The target is a saccharopine dehydrogenase NADP binding domain-containing protein from Hyphomicrobiales, possibly just one domain of it. The site spans a largely hydrophobic strand, a neighbouring helix and nearby loops. All structures and binding effects here come from computation, not measurement.

Target sequence: MSAQLRLLVVGGYGTFGSRTIGLLKDEPRLHIIVAGRSHGKAETFCAAQEAAAVLQPAAFDRAATGRR

Starting binder, a 92-residue minibinder: MKFTAELKELRKSADGSKKEARYILPEIGVEFWLIIDKSDKTIIRLYFDDGVNFESEESLEKYREFAEENEDEVEEYAELIAEIVLKIAKNL

Computed backbone of the complex, before any changes:
Amino acid sequence: MSAQLRLLVVGGYGTFGSRTIGLLKDEPRLHIIVAGRSHGKAETFCAAQEAAAVLQPAAFDRAATGRR
Amino acid sequence: MKFTAELKELRKSADGSKKEARYILPEIGVEFWLIIDKSDKTIIRLYFDDGVNFESEESLEKYREFAEENEDEVEEYAELIAEIVLKIAKNL
């Protein structure tokens, strides 16, 4: 039906990341992974959002995912 | 005050399936990466330097102060990134 685009936002609950996600969350084709060093902060952020997109909290470790 | 994202680096795979672009905002020293990988179900990765180091209260406080003093500029930057992401999503 609709294509899903996965978007990983490292620093997603930080200053720039949270504002960027706020502009994207009404797009239902997005699966936004909100990542940072704290899974709990990411979880809290996602739970507070009213979003059409899927918001998924995650803990990010630079060694585990890498930057490309 | 007005700031812009400057493209500093672009990497492309040999078969054209992956692009990595590094942008910088020189006014505040923030950089981010936009990574598109069509060969492995398109994944866009945004890296905000201060976001990776959330244990650094100094980094969080520095950007919090900047955002409070420069709300219009921060929103313009966020809008630019969001526009790029949404264009990519529409082309899937």
């Amino acid at each position: 039906m609709s294509a899903q685009l996965r978007l990983l936002v490292v620093g997603g609950y930080g200053t720039f990341g949270s504002r960027t996600i706020g502009l994207l969350k009404d797009e239902p084709r997005l699966h936004i992974i909100v990542a940072g060093r704290s899974h709990g902060k990411a979880e809290t952020f996602c739970a507070a959002q009213e979003a059409a997109a899927v918001l998924q909290p995650a803990a990010f470790d630079r060694a585990a995912t890498g930057r490309r | 005050m007005k700031f812009t994202a400057e493209l500093k680096e672009l990497r492309k795979s040999a078969d054209g399936s992956k692009k990595e672009a590094r942008y910088i905002l020189p006014e505040i020293g923030v950089e981010f990466w936009l990574i598109i990988d069509k060969s492995d179900k398109t994944i866009i990765r945004l890296y905000f330097d201060d976001g990776v180091n959330f244990e650094s209260e100094e980094s969080l406080e520095k950007y919090r102060e900047f955002a409070e003093e420069n709300e219009d500029e921060v929103e313009e930057y966020a809008e630019l990134i969001a526009e790029i992401v949404l264009k990519i999503a529409k082309n899937l």

The binder's fourth strand pairs with the target's strand at R6, L8 and V10, while its second helix covers the target's F16, R19, T20, L23 and L24. Each candidate makes replacements in the working design, the best binder so far.

## Candidate 1

N53Q and I81K bring a predicted loss in complex formation. Loop residue N53 has no steady contact, but helical I81 rests on the target's T20. Lysine may bury a charge there, though the pose is too uncertain to tell.

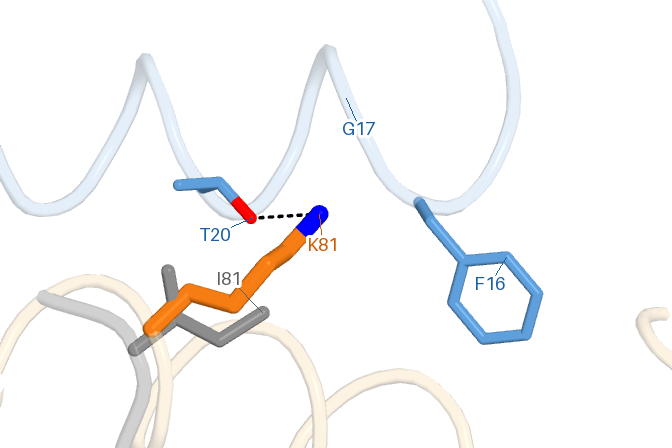
I81K near target F16, G17 and T20, with the old side chain gray, the new orange and target residues blue. Here and below, any dashes link polar atoms that lie close in one sampled model; the text follows the consensus of the predictions, so the two can differ.

## Candidate 2

With R45M, N53Q and A89W, the predicted interface is likely better than the working design's. R45 lay against target L8, near the like charge of target R68. The strand now slips by one residue, so M45 packs against the target's L7, V9 and T20 and forms backbone hydrogen bonds with L8 and V10. Binder residues 40 to 42 gain polar contacts with target R6.

On the second helix, A89 only grazed the target, whereas W89 lies against its L5, E27, R29 and L30. Q53 makes no steady contact. Better hydrophobic burial is a plausible cause, but no replacement is isolated. All three carry forward.

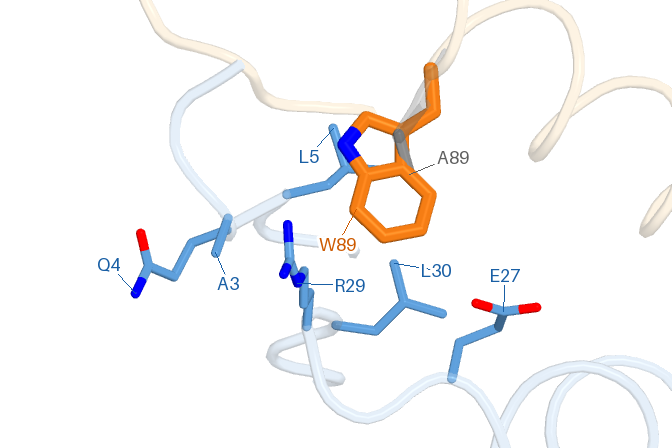
A89W near target L5, E27, R29 and L30.

## Candidate 3

The predicted effect of T42S, I43A and W89A is weaker binding. In the strand, S42 loses threonine's hydrogen bond to target R6, and A43 keeps the backbone pairing but no longer packs against target L5 and L7. A89 gives up most of tryptophan's contacts. The smaller side chains probably leave this end underfilled.

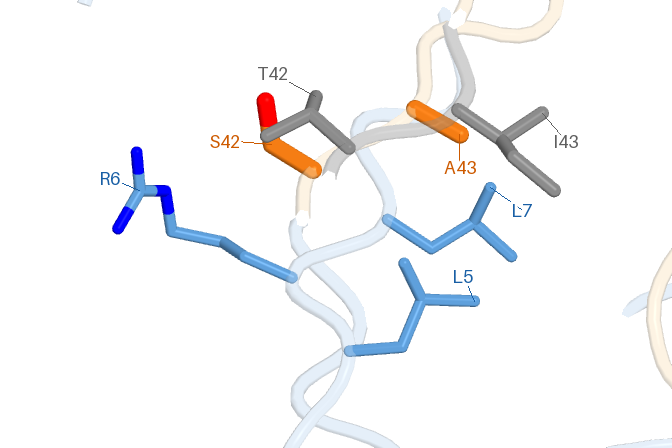
I43A and T42S near target L5, R6 and L7.

## Candidate 4

With V74I and A78L, predicted binding weakens sharply. Both helix positions touch target R19, and V74 also meets target F16. No reliable pose emerges, but added bulk could push the helices apart.

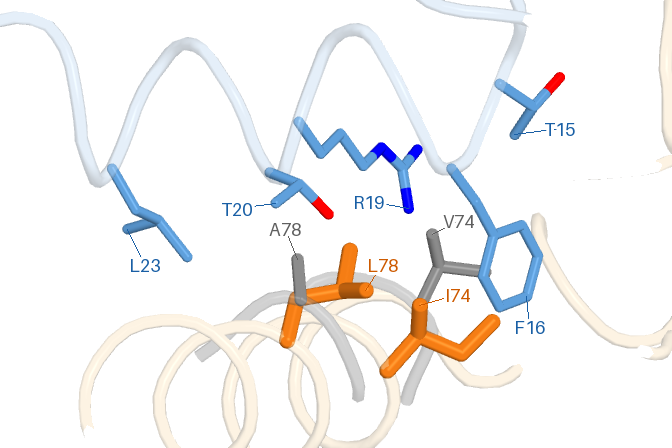
A78L and V74I near target F16, R19 and T20.

## Candidate 5

Y47R and W89E bring a large predicted loss in complex formation. Y47 covers the target's V9, F16 and G17, and W89 its L5 and L30. The new pose is unresolved, but both positions trade a ring for a charge beside nonpolar surface, which is probably costly.

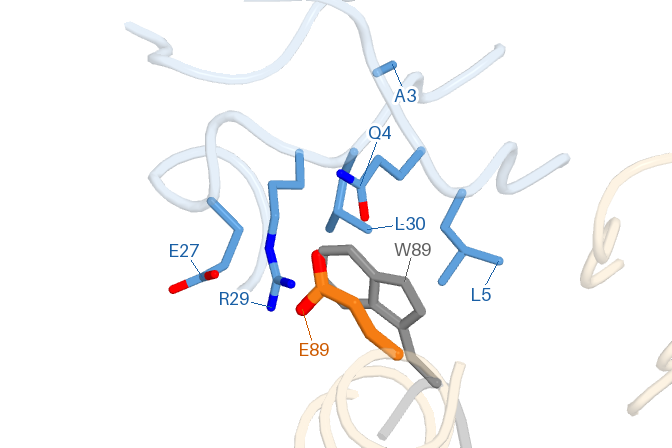
W89E near target L5, E27, R29 and L30.

## Candidate 6

For I43W, I44V and A82L, the predicted interface is likely far worse than the working design's. I43 meets the target's L5 and L7, I44 its L8, and A82 its L23 and L24. Crowding at 43 or 82 is possible, though no dependable pose confirms it.

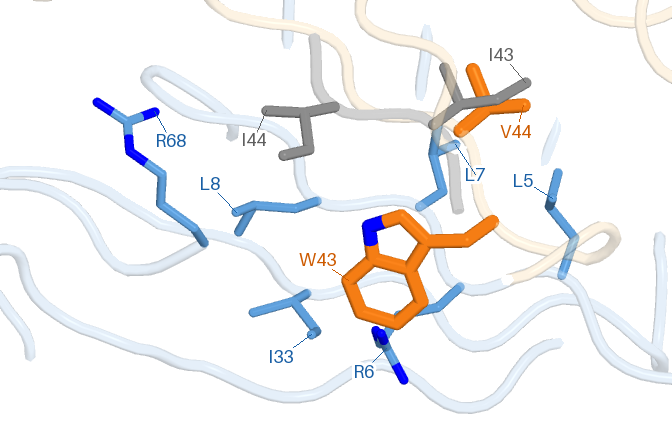
I43W and I44V, laid onto the earlier pose, near target L5, R6, L7 and L8.

## Candidate 7

The predicted effect of I43L, L46N and E75K is much weaker binding. The model cannot place this binder confidently. Asparagine makes the strand contact with target V10 polar, while lysine replaces a salt bridge to target R19 with possible repulsion.

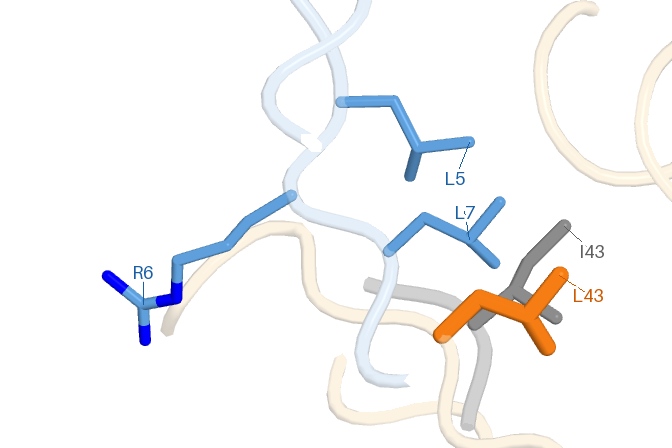
I43L near target L5, R6 and L7.

## Candidate 8

With I43V and L46I, predicted binding weakens. Both strand residues keep their partners: target L5 and L7 for 43, and V10 for 46. Binder W89 loses target L30, but other contacts appear, so the contacts do not clearly explain the decline.

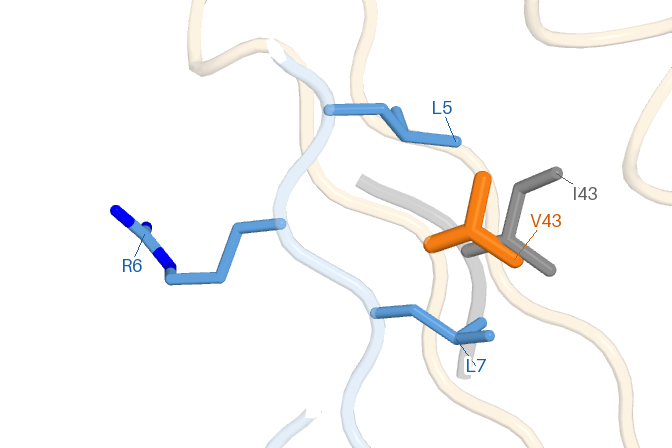
I43V near target L5, R6 and L7.

## Candidate 9

Y63F, E75H and L86E bring a predicted loss in complex formation. On the first helix, Y63 lies against target T15 and F16, and phenylalanine removes only its hydroxyl. H75 gives up the charge that pairs with target R19, and E86 introduces one where leucine meets target L24. Without a trustworthy pose, the cause stays open.

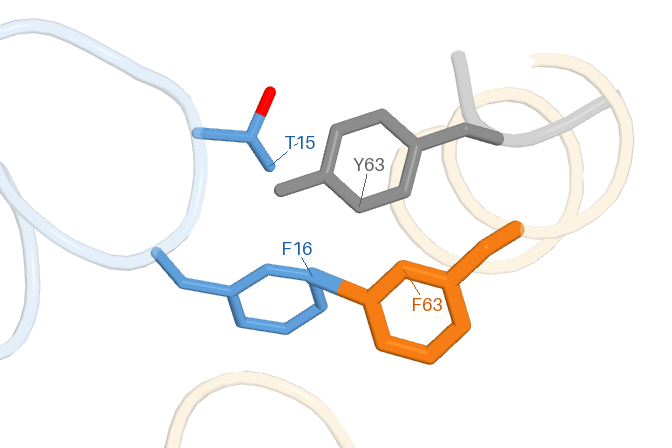
Y63F near target T15 and F16.

## Candidate 10

For I43V, E79D and A82M, the predicted interface is likely far worse than the working design's. The side chains facing target L5 and L7 (43) and L23 (79) shorten, while the one facing L23 and L24 (82) grows. The pose is uncertain, but this second enlargement of A82 hints at limited room.

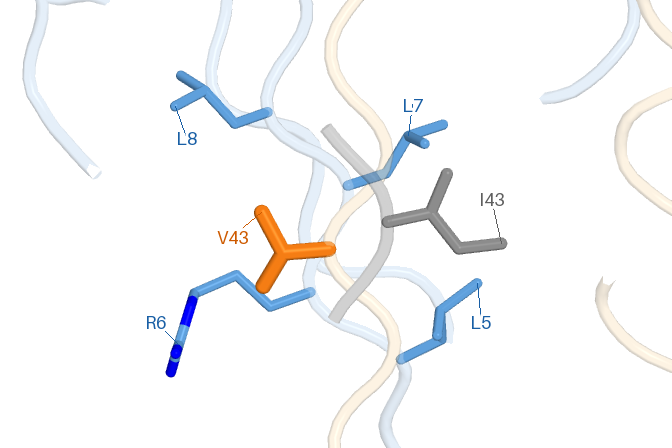
I43V, laid onto the earlier pose, near target L5, R6, L7 and L8.

## Candidate 11

The predicted effect of L46H, E71Q and A78R is much weaker binding. Histidine makes the contact with target V10 more polar. Helical Q71 cannot keep glutamate's salt bridge to target R19, and R78 adds a positive charge beside that arginine. Repulsion is plausible, although no clear pose results.

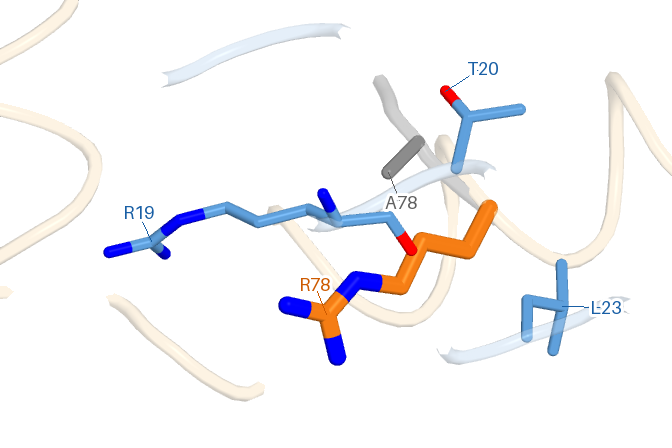
A78R near target R19, T20 and L23.

## Candidate 12

With Y47L and A78K, predicted binding weakens. L47 keeps target F16 but loses V9, G17 and the hydrogen bonds to V10 and T20. K78 reaches target F16 but brings its charge close to R19. Lost packing and repulsion may both contribute.

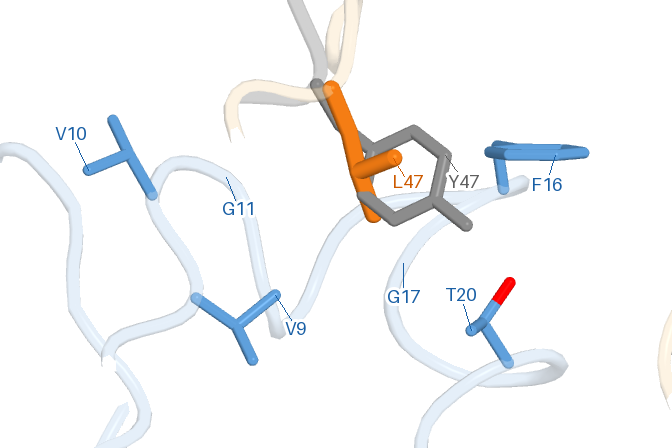
Y47L near target V9, V10, F16, G17 and T20.

## Candidate 13

Y47F and F54P bring a predicted gain in complex formation. F47 keeps the ring contacts with target V9, F16 and G17 and the backbone bond to V10. The hydroxyl's bond to target T20 is lost and seems dispensable.

Position 54 has no steady contact before or after, but nearby D49 and D50 gain hydrogen bonds to the target's backbone at F16 and T15. Proline may help by reshaping this binder loop. Both replacements carry forward.

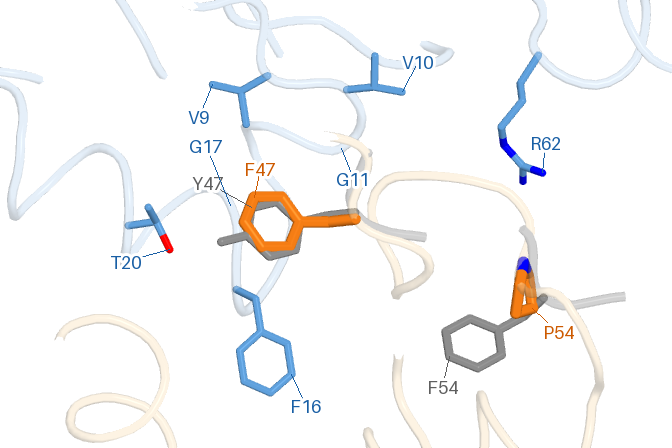
Y47F and F54P, with target V9, F16, G17, T20 and R62.

## Candidate 14

For F47V, P54K and A82P, the predicted interface is likely far worse than the working design's. No convincing pose is found. Valine offers less surface to target V9 and F16, lysine frees the loop, and proline may kink the binder helix over target L23 and L24.

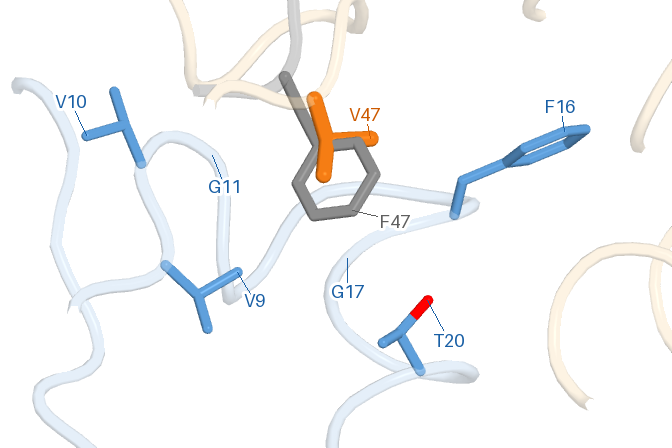
F47V near target V9, F16 and G17.

## Candidate 15

The predicted effect of M45F, D49E and Q53Y is much weaker binding. F45 keeps the backbone pairing and target V9 but loses L7 and T20, perhaps because a rigid ring fits less well than flexible methionine. E49 loses aspartate's bonds to the backbone of target T15 and F16. Y53 adds contacts with the target's V10, D61, R62 and A63, apparently without compensating.

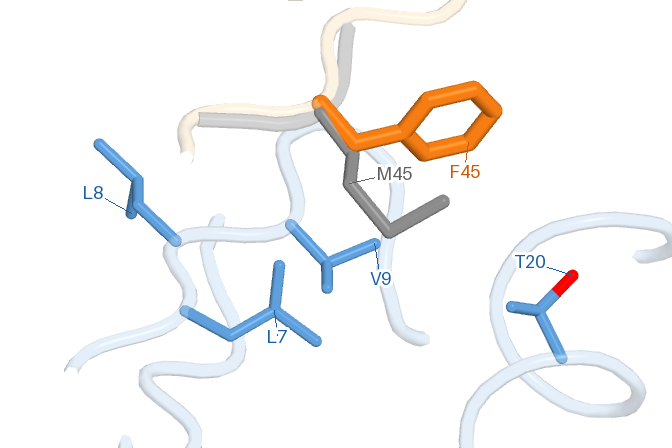
M45F near target L7, V9 and T20.

## Candidate 16

With I43L and F47L, predicted binding weakens. L43 retains isoleucine's contacts, whereas L47 holds target V9 and V10 but loses F16 and G17. This points tentatively to the missing ring.

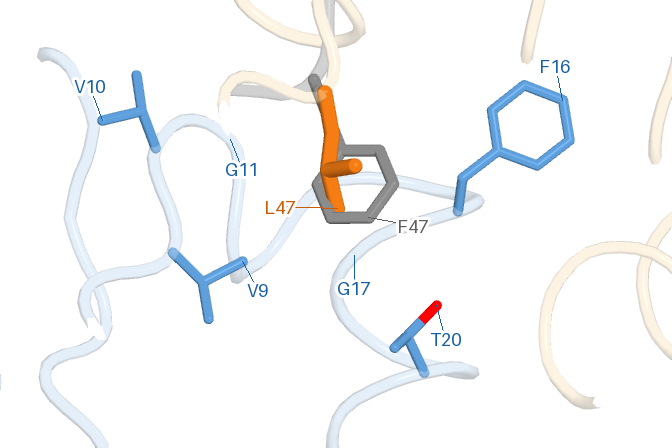
F47L near target V9, V10, F16 and G17.

## Candidate 17

E55P, A67G and E76K bring a large predicted gain in complex formation. P55, in a loop, now just brushes target R37. In the helices, position 67 still only grazes target T15, and 76 has no steady contact. Binder Y63 regains target F16, while D50 loses G14 and T15. These contacts do not explain the gain, which may involve the binder's own conformation. All three carry forward.

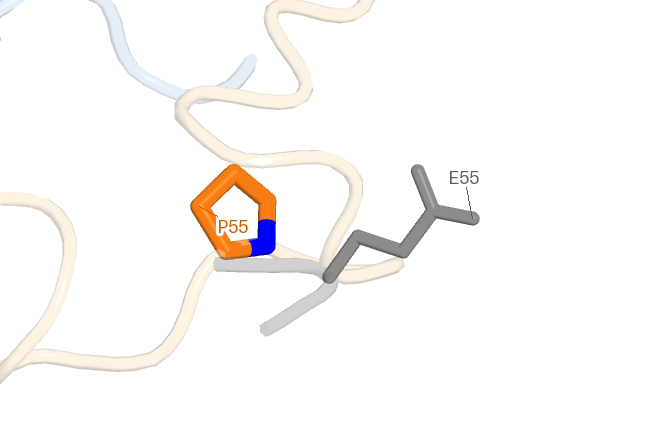
E55P, with the old binder laid onto the new pose and no target residue close enough to draw.

## Candidate 18

For Y63Q and E69K, the predicted interface is likely worse than the working design's. Q63 still touches target F16 and adds hydrogen bonds to the backbone of T15 and F16, while 69 remains without steady contact. However, binder F47 loses target V9 and its backbone bond to V10, so the new bonds may come at the strand's expense.

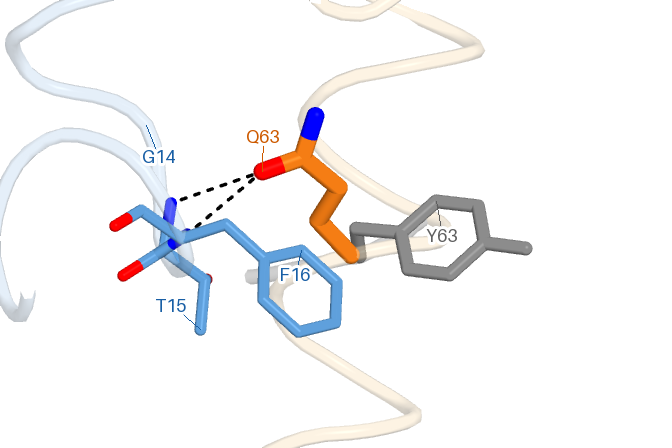
Y63Q near target G14, T15 and F16.

## Candidate 19

The predicted effect of M45S and W89A is much weaker binding. The pose is indeterminate, but both side chains are probably too small to preserve the packing of M45 on target L7, V9 and T20, and of W89 on target L5 and L30.

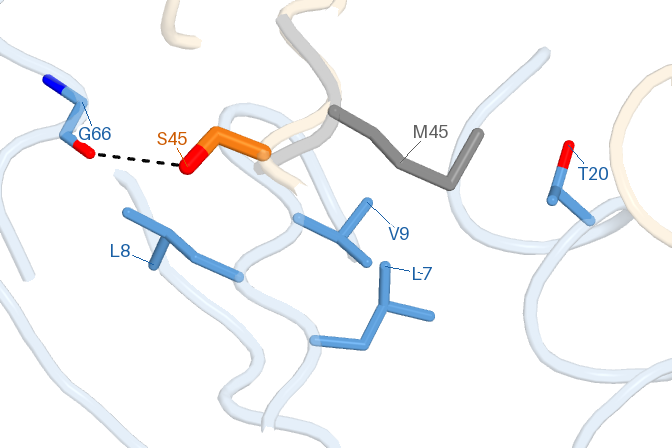
M45S near target L7, V9 and T20.

## What the target wants

The best design is candidate 17, which carries R45M, Y47F, N53Q, F54P, E55P, A67G, E76K and A89W. It is predicted to bind far better than the starting binder, with a confidently modelled interface.

Final sequence: MKFTAELKELRKSADGSKKEARYILPEIGVEFWLIIDKSDKTIIMLFFDDGVQPPSEESLEKYREFGEENEDEVEKYAELIAEIVLKIWKNL

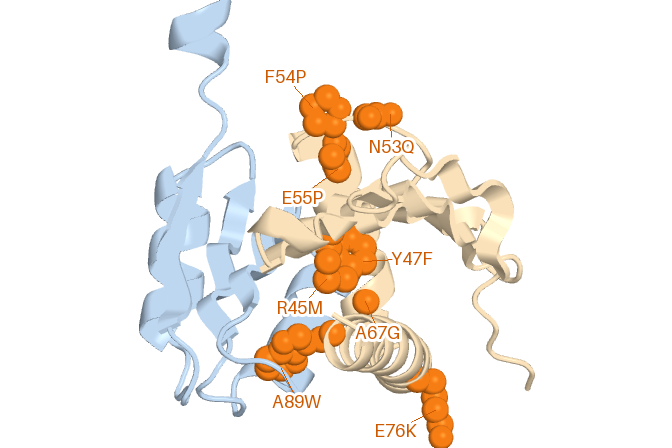
The final complex, with the target pale blue, the binder pale orange and side chains that differ from the start as orange spheres.

Because replacements came in groups, individual preferences are inferences. The predictions favor a binder strand paired with the target's R6, L8 and V10, with isoleucine at 43 against L5 and L7, methionine at 45 against L7, V9 and T20, and an aromatic ring at 47 against V9, F16 and G17. Binder positions 44 and 46 suit hydrophobic side chains over target L8 and V10.

Along the binder's second helix, they favor alanine at 78 and 82, nonpolar residues at 74, 81 and 86, and tryptophan at 89 over target L5 and L30. Prolines at 54 and 55 accompany gains despite little direct contact. The predictions argue against shrinking the hydrophobic anchors, crowding the helix face, putting charges on nonpolar patches, and placing positive side chains beside target R19.